Target, a cupin domain-containing protein from the Terrabacteria group: MFPVGNPNVAYEKYFTGRTFLAPLTSGQSMGVANVTFIDGAHTFWHIHHGTCQILVAESGSGYVQIWGQEPVELIPGVVFTVPEGVKHWHGAAPGKMMQHLSIMQSNSEVSTEWLEPVDAKFFESLRK

Starting nanobody: EVQLVESGGGLVQAGGSLRLSCVASGISLSNRIMAWYRQPPGNERDWVATIDGDDTSYADSVKGRFTVSRDNAKNTLYLQMNSLEPEDTATYYCWDPDAMIWGQGTLVTVSS

Predicted starting complex, target first:
Amino acid sequence: MFPVGNPNVAYEKYFTGRTFLAPLTSGQSMGVANVTFIDGAHTFWHIHHGTCQILVAESGSGYVQIWGQEPVELIPGVVFTVPEGVKHWHGAAPGKMMQHLSIMQSNSEVSTEWLEPVDAKFFESLRK
Amino acid sequence: EVQLVESGGGLVQAGGSLRLSCVASGISLSNRIMAWYRQPPGNERDWVATIDGDDTSYADSVKGRFTVSRDNAKNTLYLQMNSLEPEDTATYYCWDPDAMIWGQGTLVTVSS
Repeated sequence: MFPVGNPNVAYEKYFTGRTFLAPLTSGQSMGVANVTFIDGAHTFWHIHHGTCQILVAESGSGYVQIWGQEPVELIPGVVFTVPEGVKHWHGAAPGKMMQHLSIMQSNSEVSTEWLEPVDAKFFESLRK
Repeated sequence: EVQLVESGGGLVQAGGSLRLSCVASGISLSNRIMAWYRQPPGNERDWVATIDGDDTSYADSVKGRFTVSRDNAKNTLYLQMNSLEPEDTATYYCWDPDAMIWGQGTLVTVSS
């Protein structure tokens, strides 16, 4: 099991709901962090520049969605790669918790562009 | 090449103060979210403080005692640590969450 870490204060104003972040690496090439989403918490729409983002679903139930495509369910064992420069969001399904690893390059060319919140009616429609 | 270099750590008696510095090169800190983490001996890294523009946030264990700030002219992030306690003993790191870049750390030891 990976640690839950601390409340995700660095990005909390770009997330809906409560999340926790545990940075797992201190290397110079790749960054790995465990992210825990509580009770339907999820990111706003965003873009990672200079890196792809690999999501490794560890526990719970959630989604990742590339802009313009249908959401893809994140359940334990699913690995999903968001290509560099692609608008997306991810997080727990409504009423669920979810944990995933986030794997990205770690260098000066990497930045995150935070966009709008996920539409609340659309998000709630993902409830099963 | 982006580098974050911490300094200012050392040995201090309980109740004392230290100011840590994190000098950045290769990027400007003025537009970035920056954070301080600390790693107590034999433990994982714990979040300490975050600065995002003028907004600052602190872990409950340091609130009221620690202050994060930055000096854009010197491209430097600061952590002013007051009323230090033995449990504040740790290696302190600055972190750029967007670039996922850590500094090398500066050791703070608080003796009772």

The target site spans a helix (Val9 to Tyr11), strands bearing Leu21, Pro23 and Gly31 to Ala33, and loops bearing Lys13, Tyr14 and Ser106 to Ser108. Numbering is sequential along each chain.

All structures and binding effects here are computed, not measured. Each variant carries replacements in the nanobody and is compared with its parent, the best design so far.

What impact does D98T have on binding strength?

Prediction: Binding strength decreases. In CDR3, Asp98 hydrogen-bonds to target Tyr11 through both backbone and side chain. Threonine is branched and uncharged, and the variant has no reliable pose.

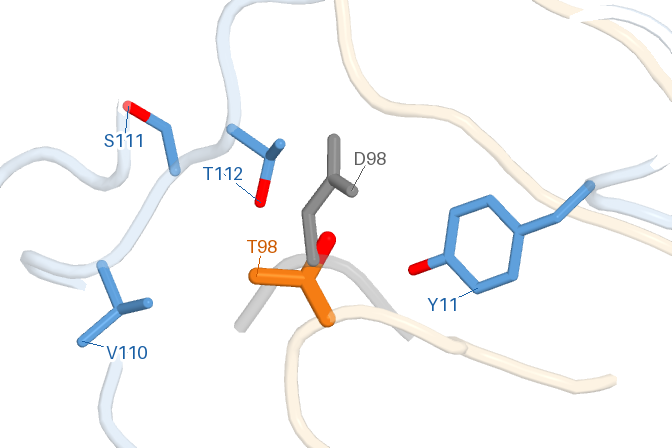
D98T (old side chain gray, new orange) with target Tyr11 and Thr112 (blue). These views use one predicted model apiece and draw its polar contacts as dashes; the text follows the consensus of the predictions, so the two can differ.

Is D98Q an improvement on the parent?

Prediction: No, a step backward. Glutamine is polar but longer and neutral, so it may not reproduce the bond to target Tyr11. Its placement is uncertain.

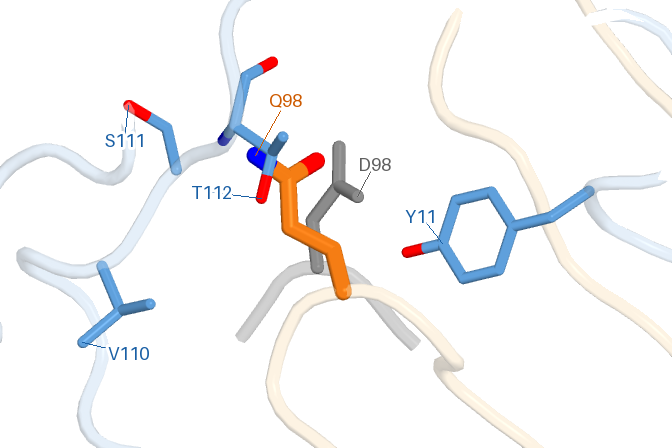
D98Q beside target Tyr11 and Thr112.

How do I33W, P97V and D98W look for binding?

Prediction: Poor; binding deteriorates sharply. The parent's Ile33 (CDR1), Pro97 and Asp98 all touch target Tyr11. The tryptophans may crowd this patch, though no dependable pose shows it.

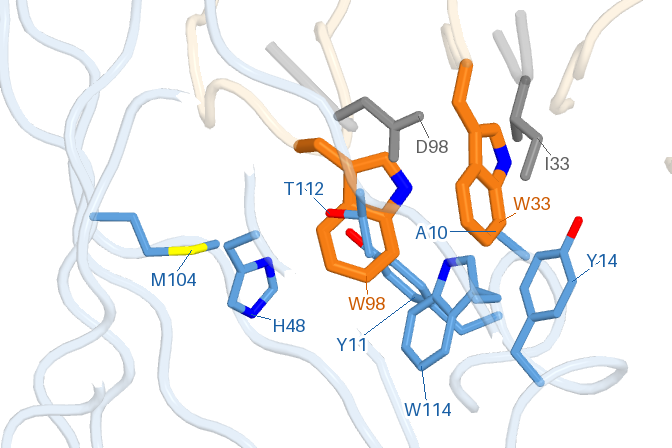
I33W and D98W with target Ala10, Tyr11 and Trp114.

Assume T50Y and D98F are introduced. Does binding drop?

Prediction: Yes, steeply. Thr50 in CDR2 rests against target Ala10, and phenylalanine cannot supply the side-chain hydrogen bond of binder Asp98. With the complex unresolved, neither replacement can be singled out.

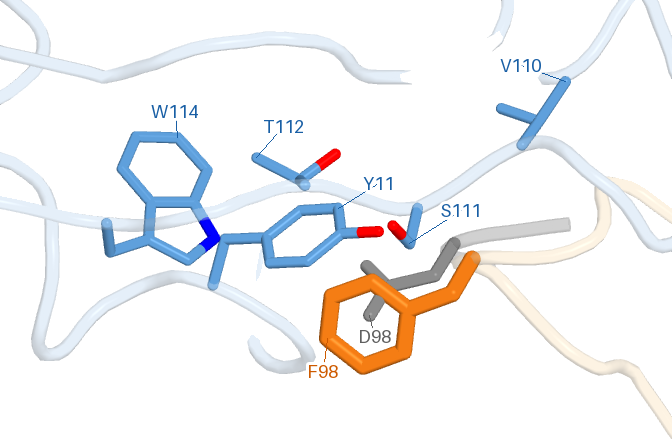
D98F, overlaid on the parent's pose, with target Tyr11 and Trp114.

How do D98N and I101H affect binding strength?

Prediction: It decreases. Asparagine keeps aspartate's shape without its charge, while histidine replaces a CDR3 isoleucine lying against target Asn107. Either could matter, and the new contacts are unclear.

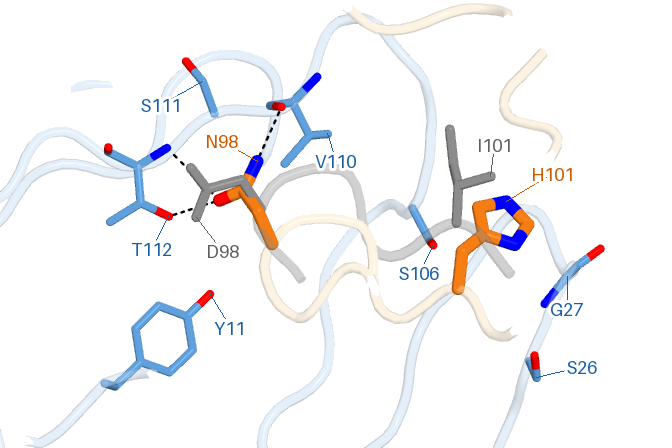
D98N and I101H with target Tyr11, Gly27 and Ser106.

Does A99Y improve on the parent?

Prediction: No, it is a setback. Binder Ala99 bonds backbone to backbone with target Asn107. A tyrosine ring may fit awkwardly here, but no trustworthy pose emerges.

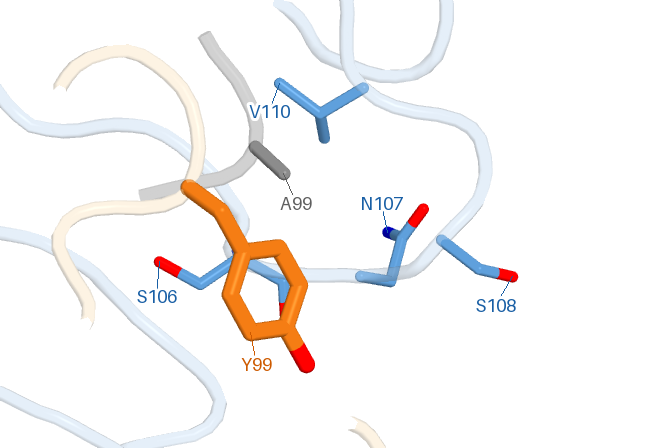
A99Y near target Ser106, Asn107 and Val110.

What is the outlook for D98F, A99F and M100S?

Prediction: Poor; binding weakens greatly. The parent's CDR3 bonds to target Tyr11 and Asn107, and its Met100 lies against target Gly31, Met104 and Ser106. Added rings and a small serine plausibly disturb both bonding and packing; the pose is undetermined.

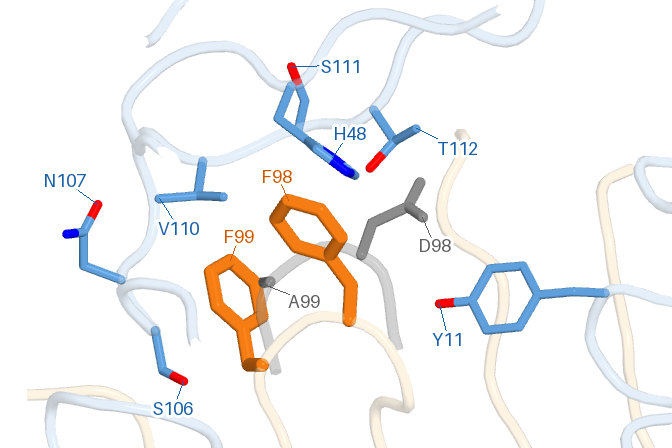
D98F and A99F with target Tyr11 and Asn107.

Suppose D52L, D55G and W95Y are made. Does binding fall?

Prediction: Yes, a long way. The CDR2 replacements remove negative charge near target Lys13, which Asp52 salt-bridges and Asp55 grazes. Tyrosine also offers less surface than binder Trp95 to target Leu21 and Pro23. No credible pose separates these possibilities.

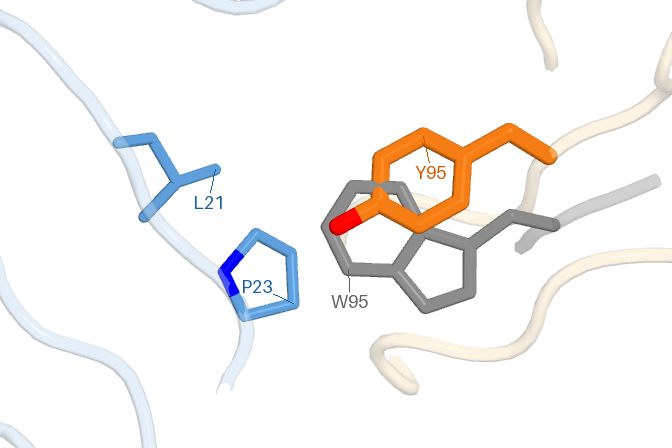
W95Y beside target Leu21 and Pro23.

What do P97M and D98Y do to binding strength?

Prediction: It decreases greatly. Both original residues bond to target Tyr11 through their backbones. Losing proline's rigidity and aspartate's compact polar group may unsettle CDR3, whose new position is uncertain.

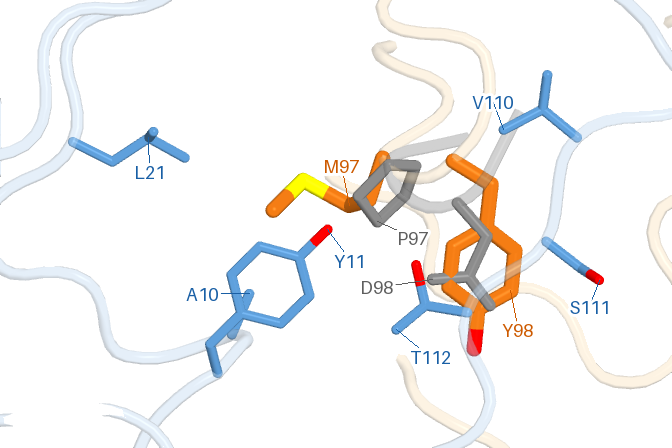
P97M and D98Y with target Ala10, Tyr11 and Leu21.

Is the variant with I33A and D98G an improvement?

Prediction: No, a step backward. Trimming these side chains presumably sacrifices packing against target Ala10 and Tyr11, along with hydrogen bonding. The nanobody cannot be placed reliably.

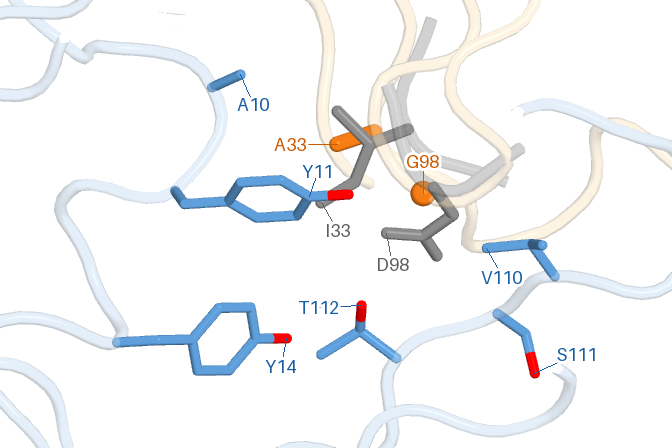
I33A and D98G with target Ala10, Tyr11 and Tyr14.

How does I101Y look for binding?

Prediction: Promising; binding improves, and this variant becomes the parent. Binder Ile101 touches target Asn107, whereas Tyr101 lies against target Gly27. Elsewhere, binder Ile27 reaches target Ser108, binder Arg32 bonds to the backbone of target Val110, and binder Asp52 bonds to target Tyr14. The nanobody loses Tyr37 and Trp95 packing against target Pro23 and Leu21 respectively, and its Trp47 backbone bond to target Asn6. The gain may therefore reflect a resettling of the whole interface.

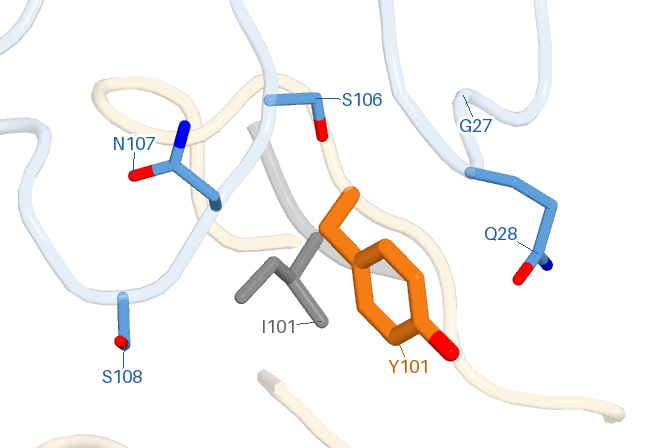
I101Y with target Gly27 and Asn107.

Assume D98T is introduced into this parent. Does binding drop?

Prediction: Yes, it drops. Binder Asp98 now bonds to target Thr112 as well as Tyr11, and touches target Ser111. Threonine probably cannot sustain that network, and again gives no clear pose.

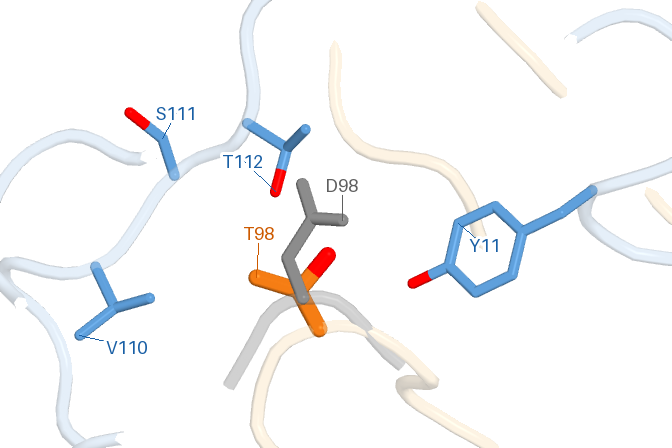
D98T with target Tyr11, Ser111 and Thr112.

What impact do S30R, A99L and M100L have?

Prediction: Binding strength increases, and all three are carried forward. Binder Leu99 keeps alanine's backbone bond to target Ser106 and adds packing against Ser106, Asn107 and Val110. Binder Leu100 covers target Gly31 to Ala33 as methionine does, but loses Met104. Position 30 in CDR1 makes no lasting contact either way. Binder Pro97 also gains target Ala10, and the binder's Trp102 backbone bonds to target Ser26. Extra nonpolar surface at 99 is a plausible cause, though not isolated.

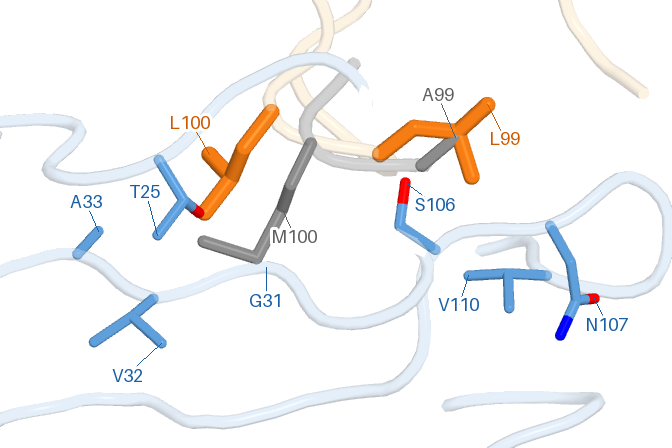
A99L and M100L with target Gly31, Ala33, Asn107 and Val110.

Is W95V better than the parent?

Prediction: No, it loses ground. The broad ring of binder Trp95 covers target Leu21 and Pro23, while valine seems too short to hold either. Binder Asp98 also loses contact with target Ser111.

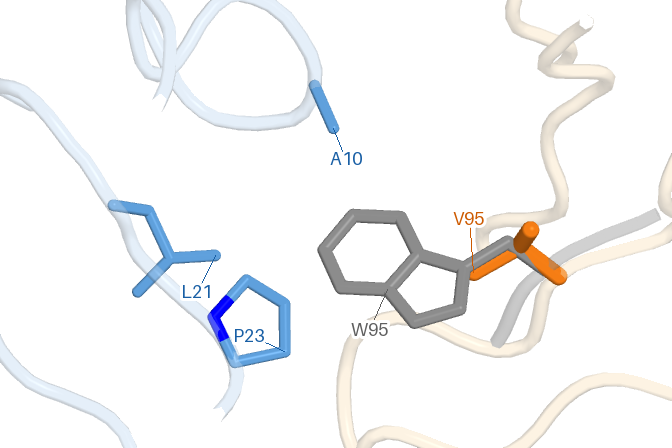
W95V beside target Leu21 and Pro23.

What is the outlook for P97S?

Prediction: Poor; binding deteriorates. Serine retains the backbone bond and packing with target Tyr11 but loses Ala10. Proline's ring probably contributes both nonpolar contact and loop stiffness.

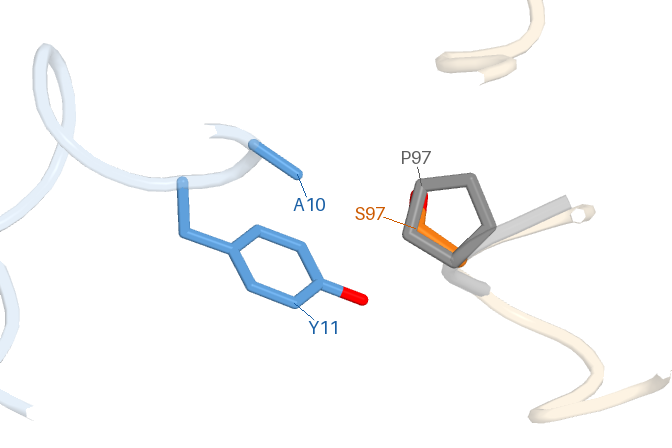
P97S beside target Ala10 and Tyr11.

Suppose L29F, L99G and Y101I are made. Does binding fall?

Prediction: Yes, sharply. Binder Gly99 keeps the backbone bond to target Ser106 but none of leucine's packing. Binder Ile101 leaves target Gly27 and only brushes Ser106, while binder Trp102 loses its backbone bond to target Ser26. Position 29 in CDR1 has no stable contact before or after. A looser, less well packed CDR3 may be responsible.

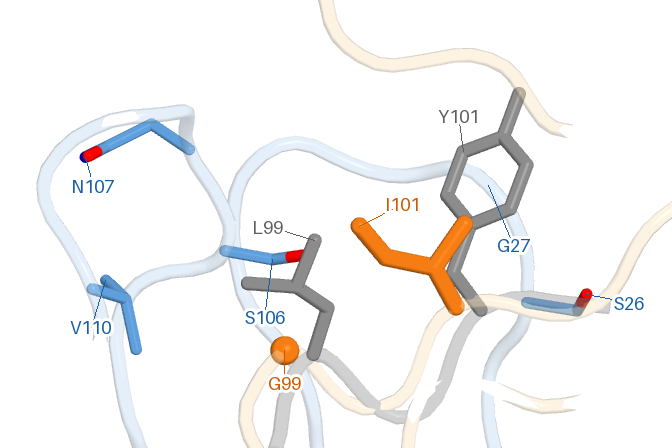
L99G and Y101I with target Gly27, Ser106 and Val110.

How do T50I and Y101I affect binding strength?

Prediction: It increases, making this the new parent. Binder Thr50 only grazes target Ala10, whereas Ile50 sits against Val9 and Ala10, a nonpolar match for the helix. Binder Ile101 trades tyrosine's packing for glancing contact with target Ser26, Gly27 and Ser106, and binder Asp98 loses target Ser111. The contacts point toward position 50, but T50I is not tested alone.

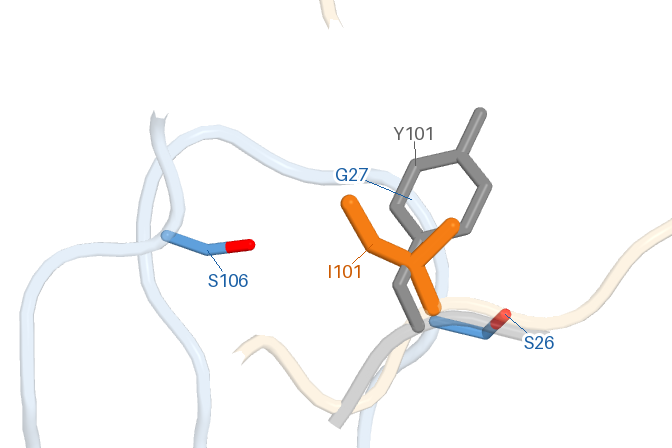
Y101I with target Ser26, Gly27 and Ser106.

Do D52I and L99S improve on the parent?

Prediction: No, they are a large step backward. Isoleucine cannot form aspartate's salt bridge to target Lys13 or its hydrogen bond to Tyr14, and serine offers less surface than leucine to target Val110. Without a reliable pose, their shares are unknown.

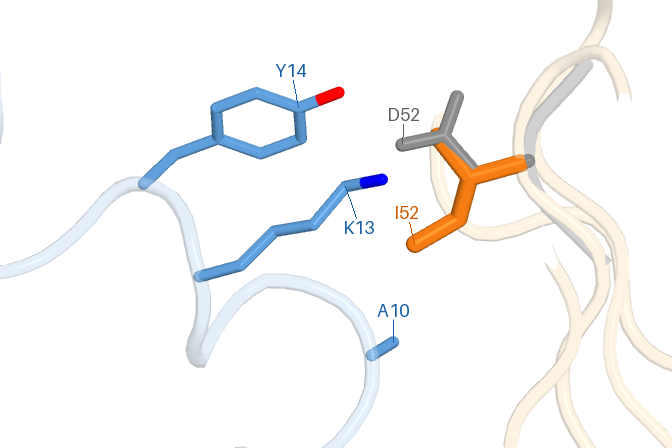
D52I, overlaid on the parent's pose, with target Lys13 and Tyr14.

The best design overall carries S30R, T50I, A99L and M100L, with position 101 back to isoleucine. It has a confidently modelled interface and is predicted to bind far better than the starting nanobody.

Its sequence: EVQLVESGGGLVQAGGSLRLSCVASGISLRNRIMAWYRQPPGNERDWVAIIDGDDTSYADSVKGRFTVSRDNAKNTLYLQMNSLEPEDTATYYCWDPDLLIWGQGTLVTVSS

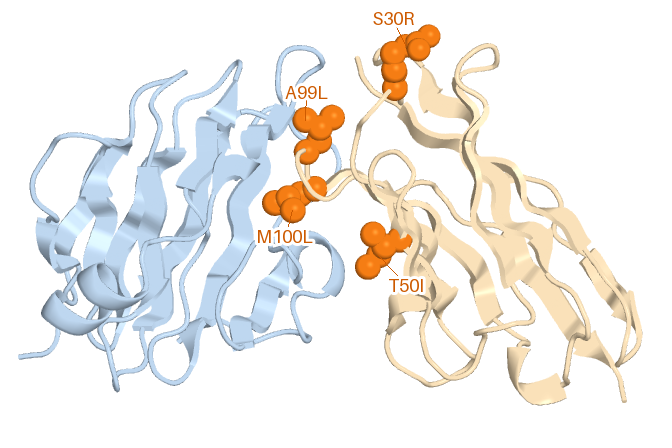
The whole final complex, target pale blue and nanobody pale orange, with side chains that differ from the start as orange spheres.

What does this target want from a binder?

The predictions favor polar anchors surrounded by nonpolar packing. Binder Asp98 bonds to target Tyr11 and Thr112, binder Asp52 and Asp55 pair with target Lys13, and binder Arg32 reaches the backbone of target Val110. Around them, the favored nanobody has Ile33, Ile50 and Pro97 against the target helix, a broad Trp95 over target Leu21 and Pro23, and leucines at 99 and 100. Position 101 is more adaptable: tyrosine helps as a lone replacement, yet the best design has isoleucine.

The predictions argue against replacing binder Asp98, since every variant that does so fares worse. They also disfavor valine at 95, serine at 97 and tyrosine at 99 and, on the evidence of combined replacements only, removing the charge at 52 or shrinking Leu99.